Designing a minibinder against a Methylopumilus DUF6641 protein

The target is a DUF6641 family protein from Methylopumilus, or possibly one domain of it. Its site is rich in lysine and arginine, with some nonpolar side chains among them, and is formed mainly by helices and loops.

Target sequence: MSTLTSLKLTNATKPTSIPVIQQKRNKLTTKIWEQIQLAEAQASGGTYASKRFKTITTADGDRKTVELEKRVRPWWFTNEEGKICVAVKYGSKAIHLAKDKTAVELGSKDELVNTLKVLKSAIELGELDQEIEKASGTIRARFTK

The starting design is an acidic, 67-residue minibinder with three helices, the third of which makes most of the contacts.

Starting sequence: GEEDEMENIAVDMAEQMEDLRIRMGKKDPEAFRYLENKMEEVIKQGDLEKFEEFKDELEDILIELDQ

The predicted pose of the binder on its target:
């Protein structure tokens, strides 16, 4: 008994959940990682498609793992001046990177991969959290419209 | 093609809706019914961008319910 009295005892337990904003960051960083893969593949003359595996149950009760592919659509585009621009998309919408700015203008396509990596780092550091929350919304906001 | 992608997304959305039925259907039945109706509208439109947008919306709702 006396030995434990020298310690600060607590009823704390290990947390089991990731904060909501961190989960939304993770969703977005997975998407931008796919963009980096696509950009690197295109630079080498190749292609990239996102792959996932799903276990299904057949009519006979057997379990099979099937491969599903999803096309990755680029976040970059050429504007009317012939400049390559890159947006960050949460869902289907380009989010604001600064006031009234929804894209990064590139000097050349050679800057694409590094620009995507900078944007990924900005997301990871929480620099886009407010814009992520605006794009995400809540279920109540959807009912009041 | 796009039809295959939409079918895969529809399977994912059906799984998300079942999860939402379990987690919110009793707590907020009006919100769940709204999502059911919206899913039916999205499927009728047959537009890949709308499928992806709704799937993303369902993902965010599920994340928010984990609070």
């Amino acid at each position: 008994m006396s030995t434990l009295t020298s310690l600060k005892l607590t009823n704390a337990t290990k947390p089991t959940s990731i904060p909501v904003i961190q989960q939304k960051r993770n969703k977005l960083t997975t998407k931008i990682w796919e963009q980096i893969q696509l950009a690197e593949a295109q630079a080498s003359g190749g292609t990239y498609a996102s792959k996932r595996f799903k276990t299904i149950t057949t009519a006979d009760g057997d379990r099979k793992t099937v491969e599903l592919e999803k096309r990755v659509r680029p976040w970059w585009f050429t504007n009317e001046e012939g400049k390559i621009c890159v947006a960050v998309k949460y869902g289907s919408k380009a989010i604001h990177l600064a006031k009234d700015k929804t894209a990064v203008e590139l000097g050349s396509k050679d800057e694409l991969v590094n620009t995507l990596k900078v944007l990924k780092s900005a997301i990871e550091l929480g620099e886009l959290d407010q814009e992520i929350e605006k794009a995400s919304g809540t279920i109540r906001a959807r009912f009041t419209k | 093609g796009e039809e295959d992608e939409m079918e895969n997304i529809a399977v994912d959305m059906a799984e998300q809706m079942e999860d939402l039925r379990i987690r919110m259907g009793k707590k907020d039945p009006e919100a769940f019914r709204y999502l059911e109706n919206k899913m039916e509208e999205v499927i009728k439109q047959g537009d890949l961008e709308k499928f992806e947008e709704f799937k993303d919306e369902l993902e965010d709702i599920l994340i928010e319910l984990d609070q």

The structures, and the effect of every replacement, are inferred by computation rather than measured. Each round modifies the running best, and replacements are always in the binder.

Round one changes Glu15 to Gln in the first helix, where the glutamate forms a salt bridge with target Lys54. Relative to the starting design, this leaves the predicted association about the same, and it is not kept. Gln15 finds no steady partner, while binder Tyr34 picks up target Ile139. The Lys54 bridge appears dispensable.

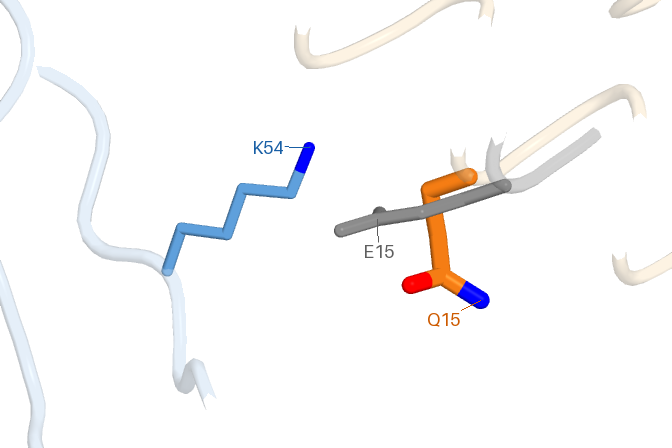
Glu15 to Gln beside target Lys54, with the old side chain gray, the new one orange and target residues blue. Here and below, any dashes link polar atoms that lie close in one sampled model; the description keeps to bonds found in a majority of the models.

Round two changes Glu64 to Lys in the third helix, at a residue paired with target Lys24. The binder is predicted to be far looser than the running best, and the variant is dropped. It cannot be placed on the target with confidence, so its contacts are unknown. Most likely, reversing the charge turns attraction to this basic patch into repulsion.

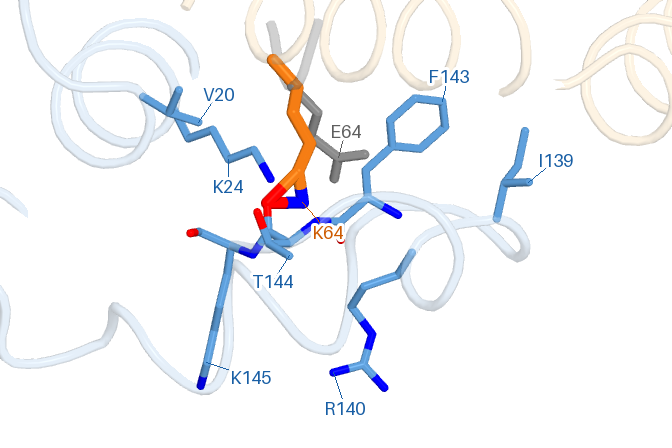
Glu64 to Lys, with target residues including Lys24 and Arg140.

Round three changes Glu57 to Gln, at a third-helix residue that bridges to target Arg142. The modelled complex seems just as tightly bound, so the running best stands. Gln57 rests against target Ile139, binder Tyr34 moves from Phe143 to Arg142, and binder Ile61 reaches Phe143. Either the bridge is worth little or the new packing makes up for it.

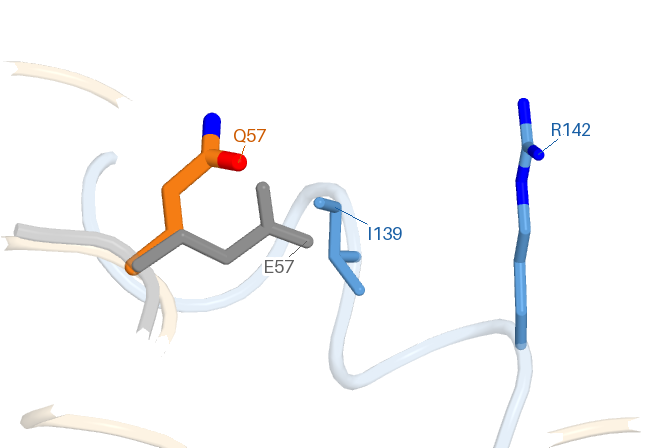
Glu57 to Gln, with target Ile139 and Arg142.

Round four combines Glu5 to Phe and Asp60 to Phe. Glu5, in the first helix, lies against target Arg71 and hydrogen bonds to its backbone. Asp60, in the third, touches target Lys24, bridges to Lys27 and hydrogen bonds to Tyr90 and Ser136. Relative to the running best, the pair greatly weakens the predicted association and is discarded. No reliable binding arrangement emerges. A bulky ring cannot reproduce the polar network of Asp60, which makes that replacement a plausible cause, though Phe5 may contribute.

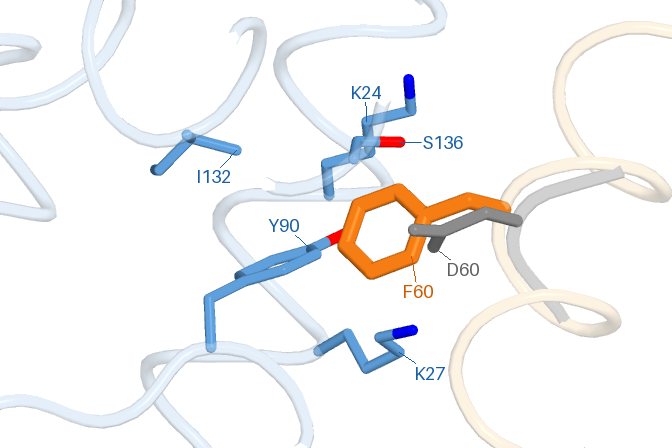
Asp60 to Phe, laid onto the earlier design's pose, with target Lys24, Lys27, Tyr90 and Ser136.

Round five changes Ala31 to Met in the second helix, where the alanine sits against target Phe143. The binder is predicted to be tighter, and this becomes the running best. Met31 contacts both Phe143 and Arg140, while binder Glu30 gains Phe143 and Tyr34 gains Ile139. The longer side chain probably covers nonpolar surface that alanine leaves exposed.

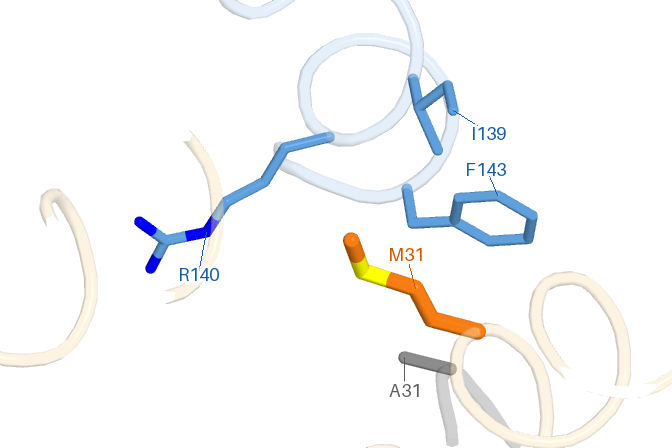
Ala31 to Met, with target Ile139, Arg140 and Phe143.

Round six combines Leu48 to Ala and Leu65 to Met, both in the third helix. These leucines only graze target Arg73 and Arg140, respectively. With the pair, the modelled complex seems more loosely bound, and neither is kept. The new side chains are just as marginal, but the bridge from binder Glu52 to Arg73 disappears. That loss may explain the result, as might poorer packing within the binder.

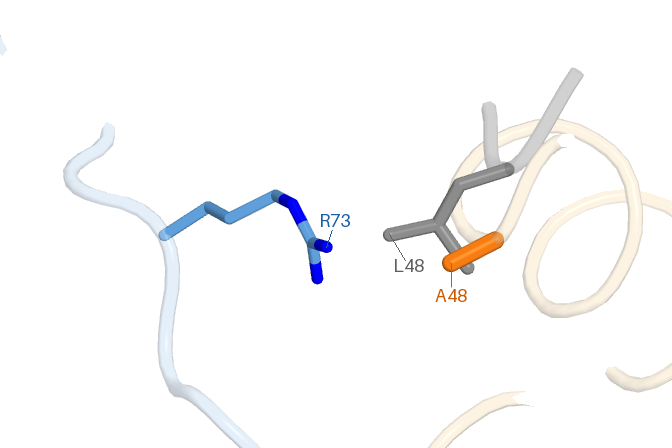
Leu48 to Ala, with target Arg73.

Round seven combines Glu5 to Asp and Asn8 to Gln. In the running best, Glu5 hydrogen bonds to the backbone of target Arg71 and bridges to Arg73, while Asn8 leans on target Leu68. The pair weakens the predicted association and is set aside. Asp5 bridges to both arginines but lacks the backbone hydrogen bond, and Gln8 only brushes Arg52 and Leu68. An added salt bridge evidently guarantees nothing, though the two effects cannot be separated.

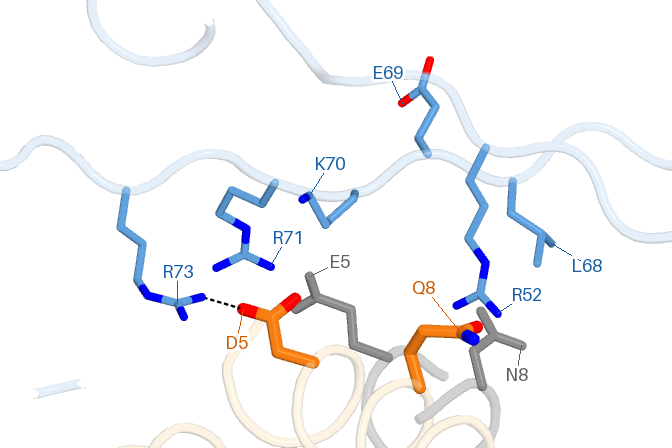
Glu5 to Asp and Asn8 to Gln, with target Arg52, Leu68, Arg71 and Arg73.

Round eight combines Glu30 to Val and Leu48 to Asp. Glu30 lies against target Phe143, and Leu48 is at the fringe of Arg73. The binder is predicted to be much looser than the running best, which stays. Val30 still meets Phe143 and Asp48 bridges to Arg73, but binder Glu52 switches from Arg73 to Lys70. Binder Glu59 also loses its bridge to Lys27, and Asp60 its packing with Lys24. Asp48 may compete with Glu52 and shift the whole helix, although Val30 could share responsibility.

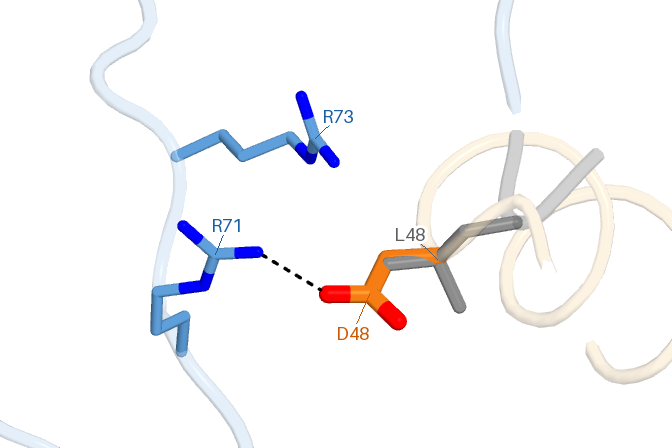
Leu48 to Asp, with target Arg71 and Arg73.

Round nine changes Glu53 to Gln, at a third-helix residue that touches and hydrogen bonds to target Ser92. The modelled complex seems about as tightly bound as before, and the replacement is not adopted. Gln53 keeps those contacts and also bonds to the Ser92 backbone, while binder Glu30 and Leu35 lose Phe143 and Ile139, respectively. Hydrogen bonding seems to matter more than charge here.

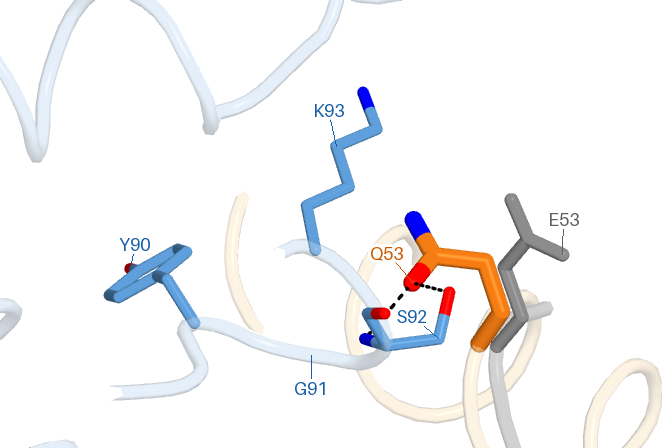
Glu53 to Gln, with target Tyr90, Gly91, Ser92 and Lys93.

Round ten combines Glu15 to Val and Gln67 to Met. Glu15 pairs with target Lys54, and Gln67, the binder's last residue, rests on target Val20. Relative to the running best, the predicted association weakens, so both are dropped. Val15 has no lasting contact, Met67 stays on Val20, and binder Asp60 slips off Lys24. Losing the Lys54 bridge was harmless in round one, so the cause may instead be valine's poor fit to a helix, or the methionine.

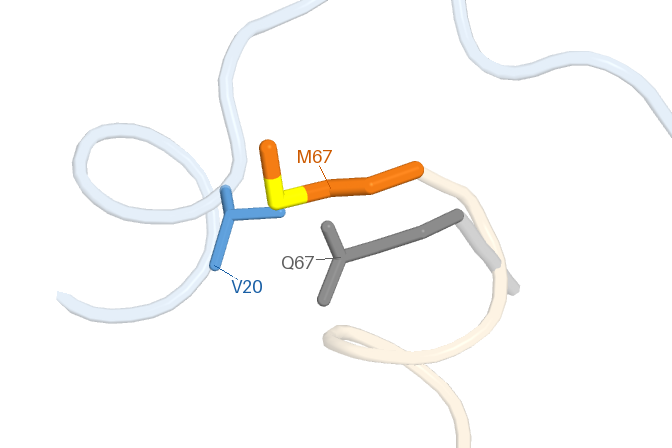
Gln67 to Met, with target Val20.

Round eleven combines Glu2 to Met and Glu5 to Asp. Glu2 has no regular partner, while Glu5 holds target Arg73 and the Arg71 backbone. The binder is predicted to be looser, and the running best stands. Met2 has no steady contact either, and Asp5 only skims target Glu69, Lys70 and Arg71. Since Asp5 formed bridges in round seven, its contacts seem to depend on context, and removing the charge of Glu2 may also matter.

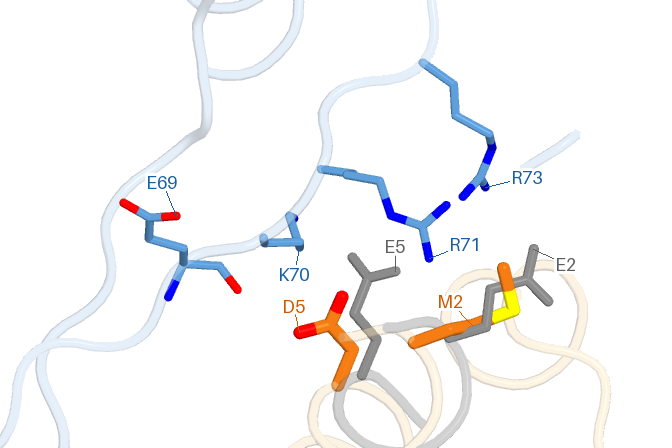
Glu5 to Asp and Glu2 to Met, with target Glu69, Lys70, Arg71 and Arg73.

Round twelve changes Gln67 to Leu, again at the residue resting on target Val20. The modelled complex seems more loosely bound, and the glutamine stays. Leu67 touches the same valine, so the contacts do not explain the loss. Taken with round ten, this suggests that the chain end gains nothing from a greasier side chain.

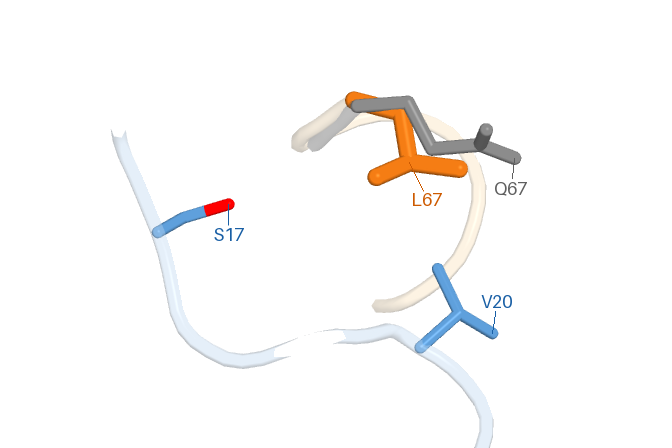
Gln67 to Leu, with target Ser17 and Val20.

Round thirteen combines Glu30 to Lys and Ile63 to Phe. Glu30 contacts target Phe143, and Ile63, in the third helix, nestles against target Val20 and Gln23. The pair sharply weakens the predicted association and is not carried forward. The binder's position becomes too uncertain to read contacts from. Lys30 may be repelled by nearby target arginines, Phe63 may be too bulky, or both.

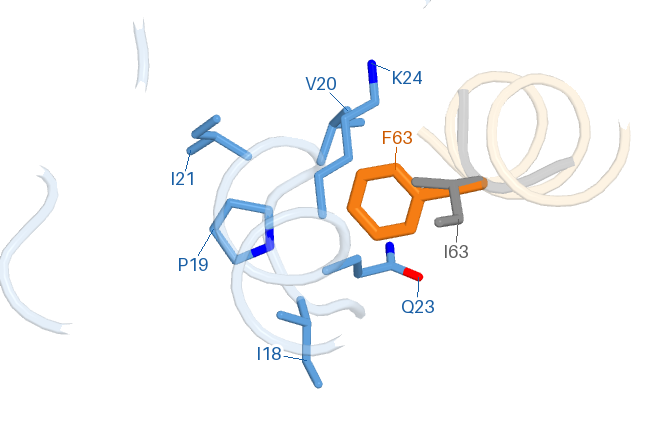
Ile63 to Phe, laid onto the earlier design's pose, with target residues including Val20, Gln23 and Lys24.

Round fourteen combines Met31 to Phe and Asp56 to Asn. Met31 covers target Arg140 and Phe143. Asp56, in the third helix, touches target Gly91 and holds Lys27 through a salt bridge and a backbone hydrogen bond. The binder is predicted to be tighter, and both replacements enter the running best.

Phe31 keeps the same partners, while Asn56 trades the bridge for a hydrogen bond to Lys27 and adds packing with Tyr90. Binder Glu53 shifts toward target Lys93 and the Ser92 backbone. Binder Glu5 loses its Arg71 backbone bond, Glu30 leaves Phe143, and Lys38 comes near the like-charged target Arg142. The ring may suit Phe143 better, or the neutral amide may be easier to bury, but neither replacement is tested alone.

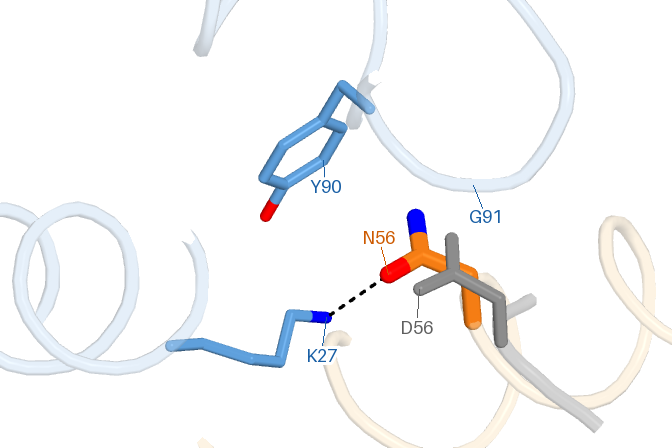
Asp56 to Asn, with target Lys27, Tyr90 and Gly91.

Round fifteen changes Glu57 to Asp. At this stage the glutamate hydrogen bonds to target Thr138, lies on Ile139 and bridges to Arg142. With the replacement, the modelled complex seems more tightly bound, making this the running best. Asp57 keeps only Ile139, binder Glu49 gains a backbone hydrogen bond with target Ser92, and Glu53 loses a bridge to Lys93. The contacts do not clearly explain the gain. A shorter side chain may let the helix settle better, which would fit the neutral result for the glutamate-sized Gln57.

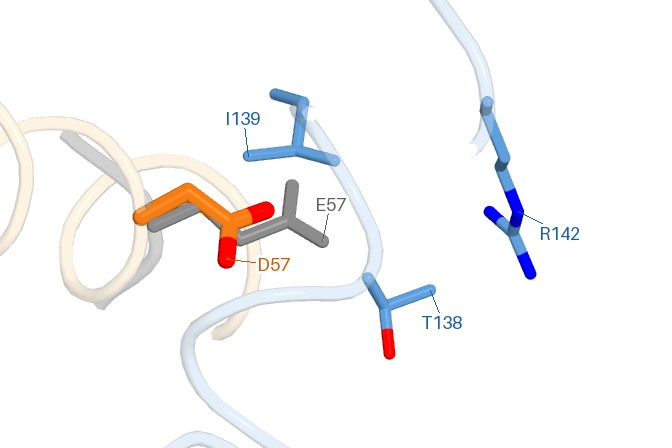
Glu57 to Asp, with target Thr138, Ile139 and Arg142.

Round sixteen combines Glu5 to Asp and Val11 to Ser. Glu5 bridges to target Arg73, and Val11 makes only glancing contact with target Lys54. Relative to the running best, the predicted association is about unchanged, and neither is kept. Asp5 bridges to Arg71 and Arg73, and Ser11 hydrogen bonds to Lys54. Binder Gly1, Glu53 and Gln67 also gain polar contacts with target Arg71, Lys93 and Ile18, respectively. Such bonds may only replace ones otherwise made with water.

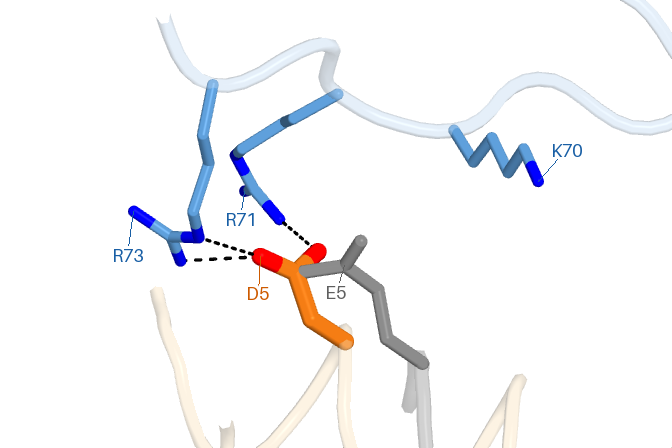
Glu5 to Asp, with target Lys70, Arg71 and Arg73.

The overall best is the design from round fifteen, carrying Ala31 to Phe (by way of Met), Asp56 to Asn and Glu57 to Asp. It has a confidently modelled interface and is predicted to bind far better than the start.

Final sequence: GEEDEMENIAVDMAEQMEDLRIRMGKKDPEFFRYLENKMEEVIKQGDLEKFEEFKNDLEDILIELDQ

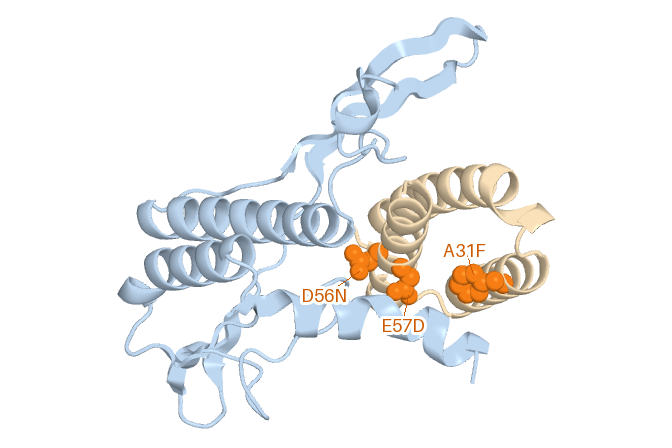
The final complex, with the target pale blue, the binder pale orange and side chains that differ from the start as orange spheres.

For this target, the predictions favor an acidic third helix with nonpolar packing alongside it. Binder Glu59 and Asp60 meet target Lys27, Asp60 also bonds to Tyr90 and Ser136, Glu64 pairs with Lys24 and Arg140, and Glu52 joins Glu5 at Arg73. Position 31 does best with a large nonpolar side chain against target Arg140 and Phe143. Nearby, binder Tyr34 covers Phe143, and Leu35 and Phe54 cover Ile139. The favored design also has a neutral amide at 56, a short aspartate at 57, a hydrogen-bonding side chain at 53 for target Ser92, and isoleucine at 63 against Val20.

The predictions argue against lysine at 64 and leucine at 67. Phenylalanine at 60 or 63, and replacing Glu30 or Leu48, also look risky, though those were only tested in pairs. They give no reason to chase every salt bridge, since those to target Lys54 and Arg142 can each be given up without a predicted loss of binding.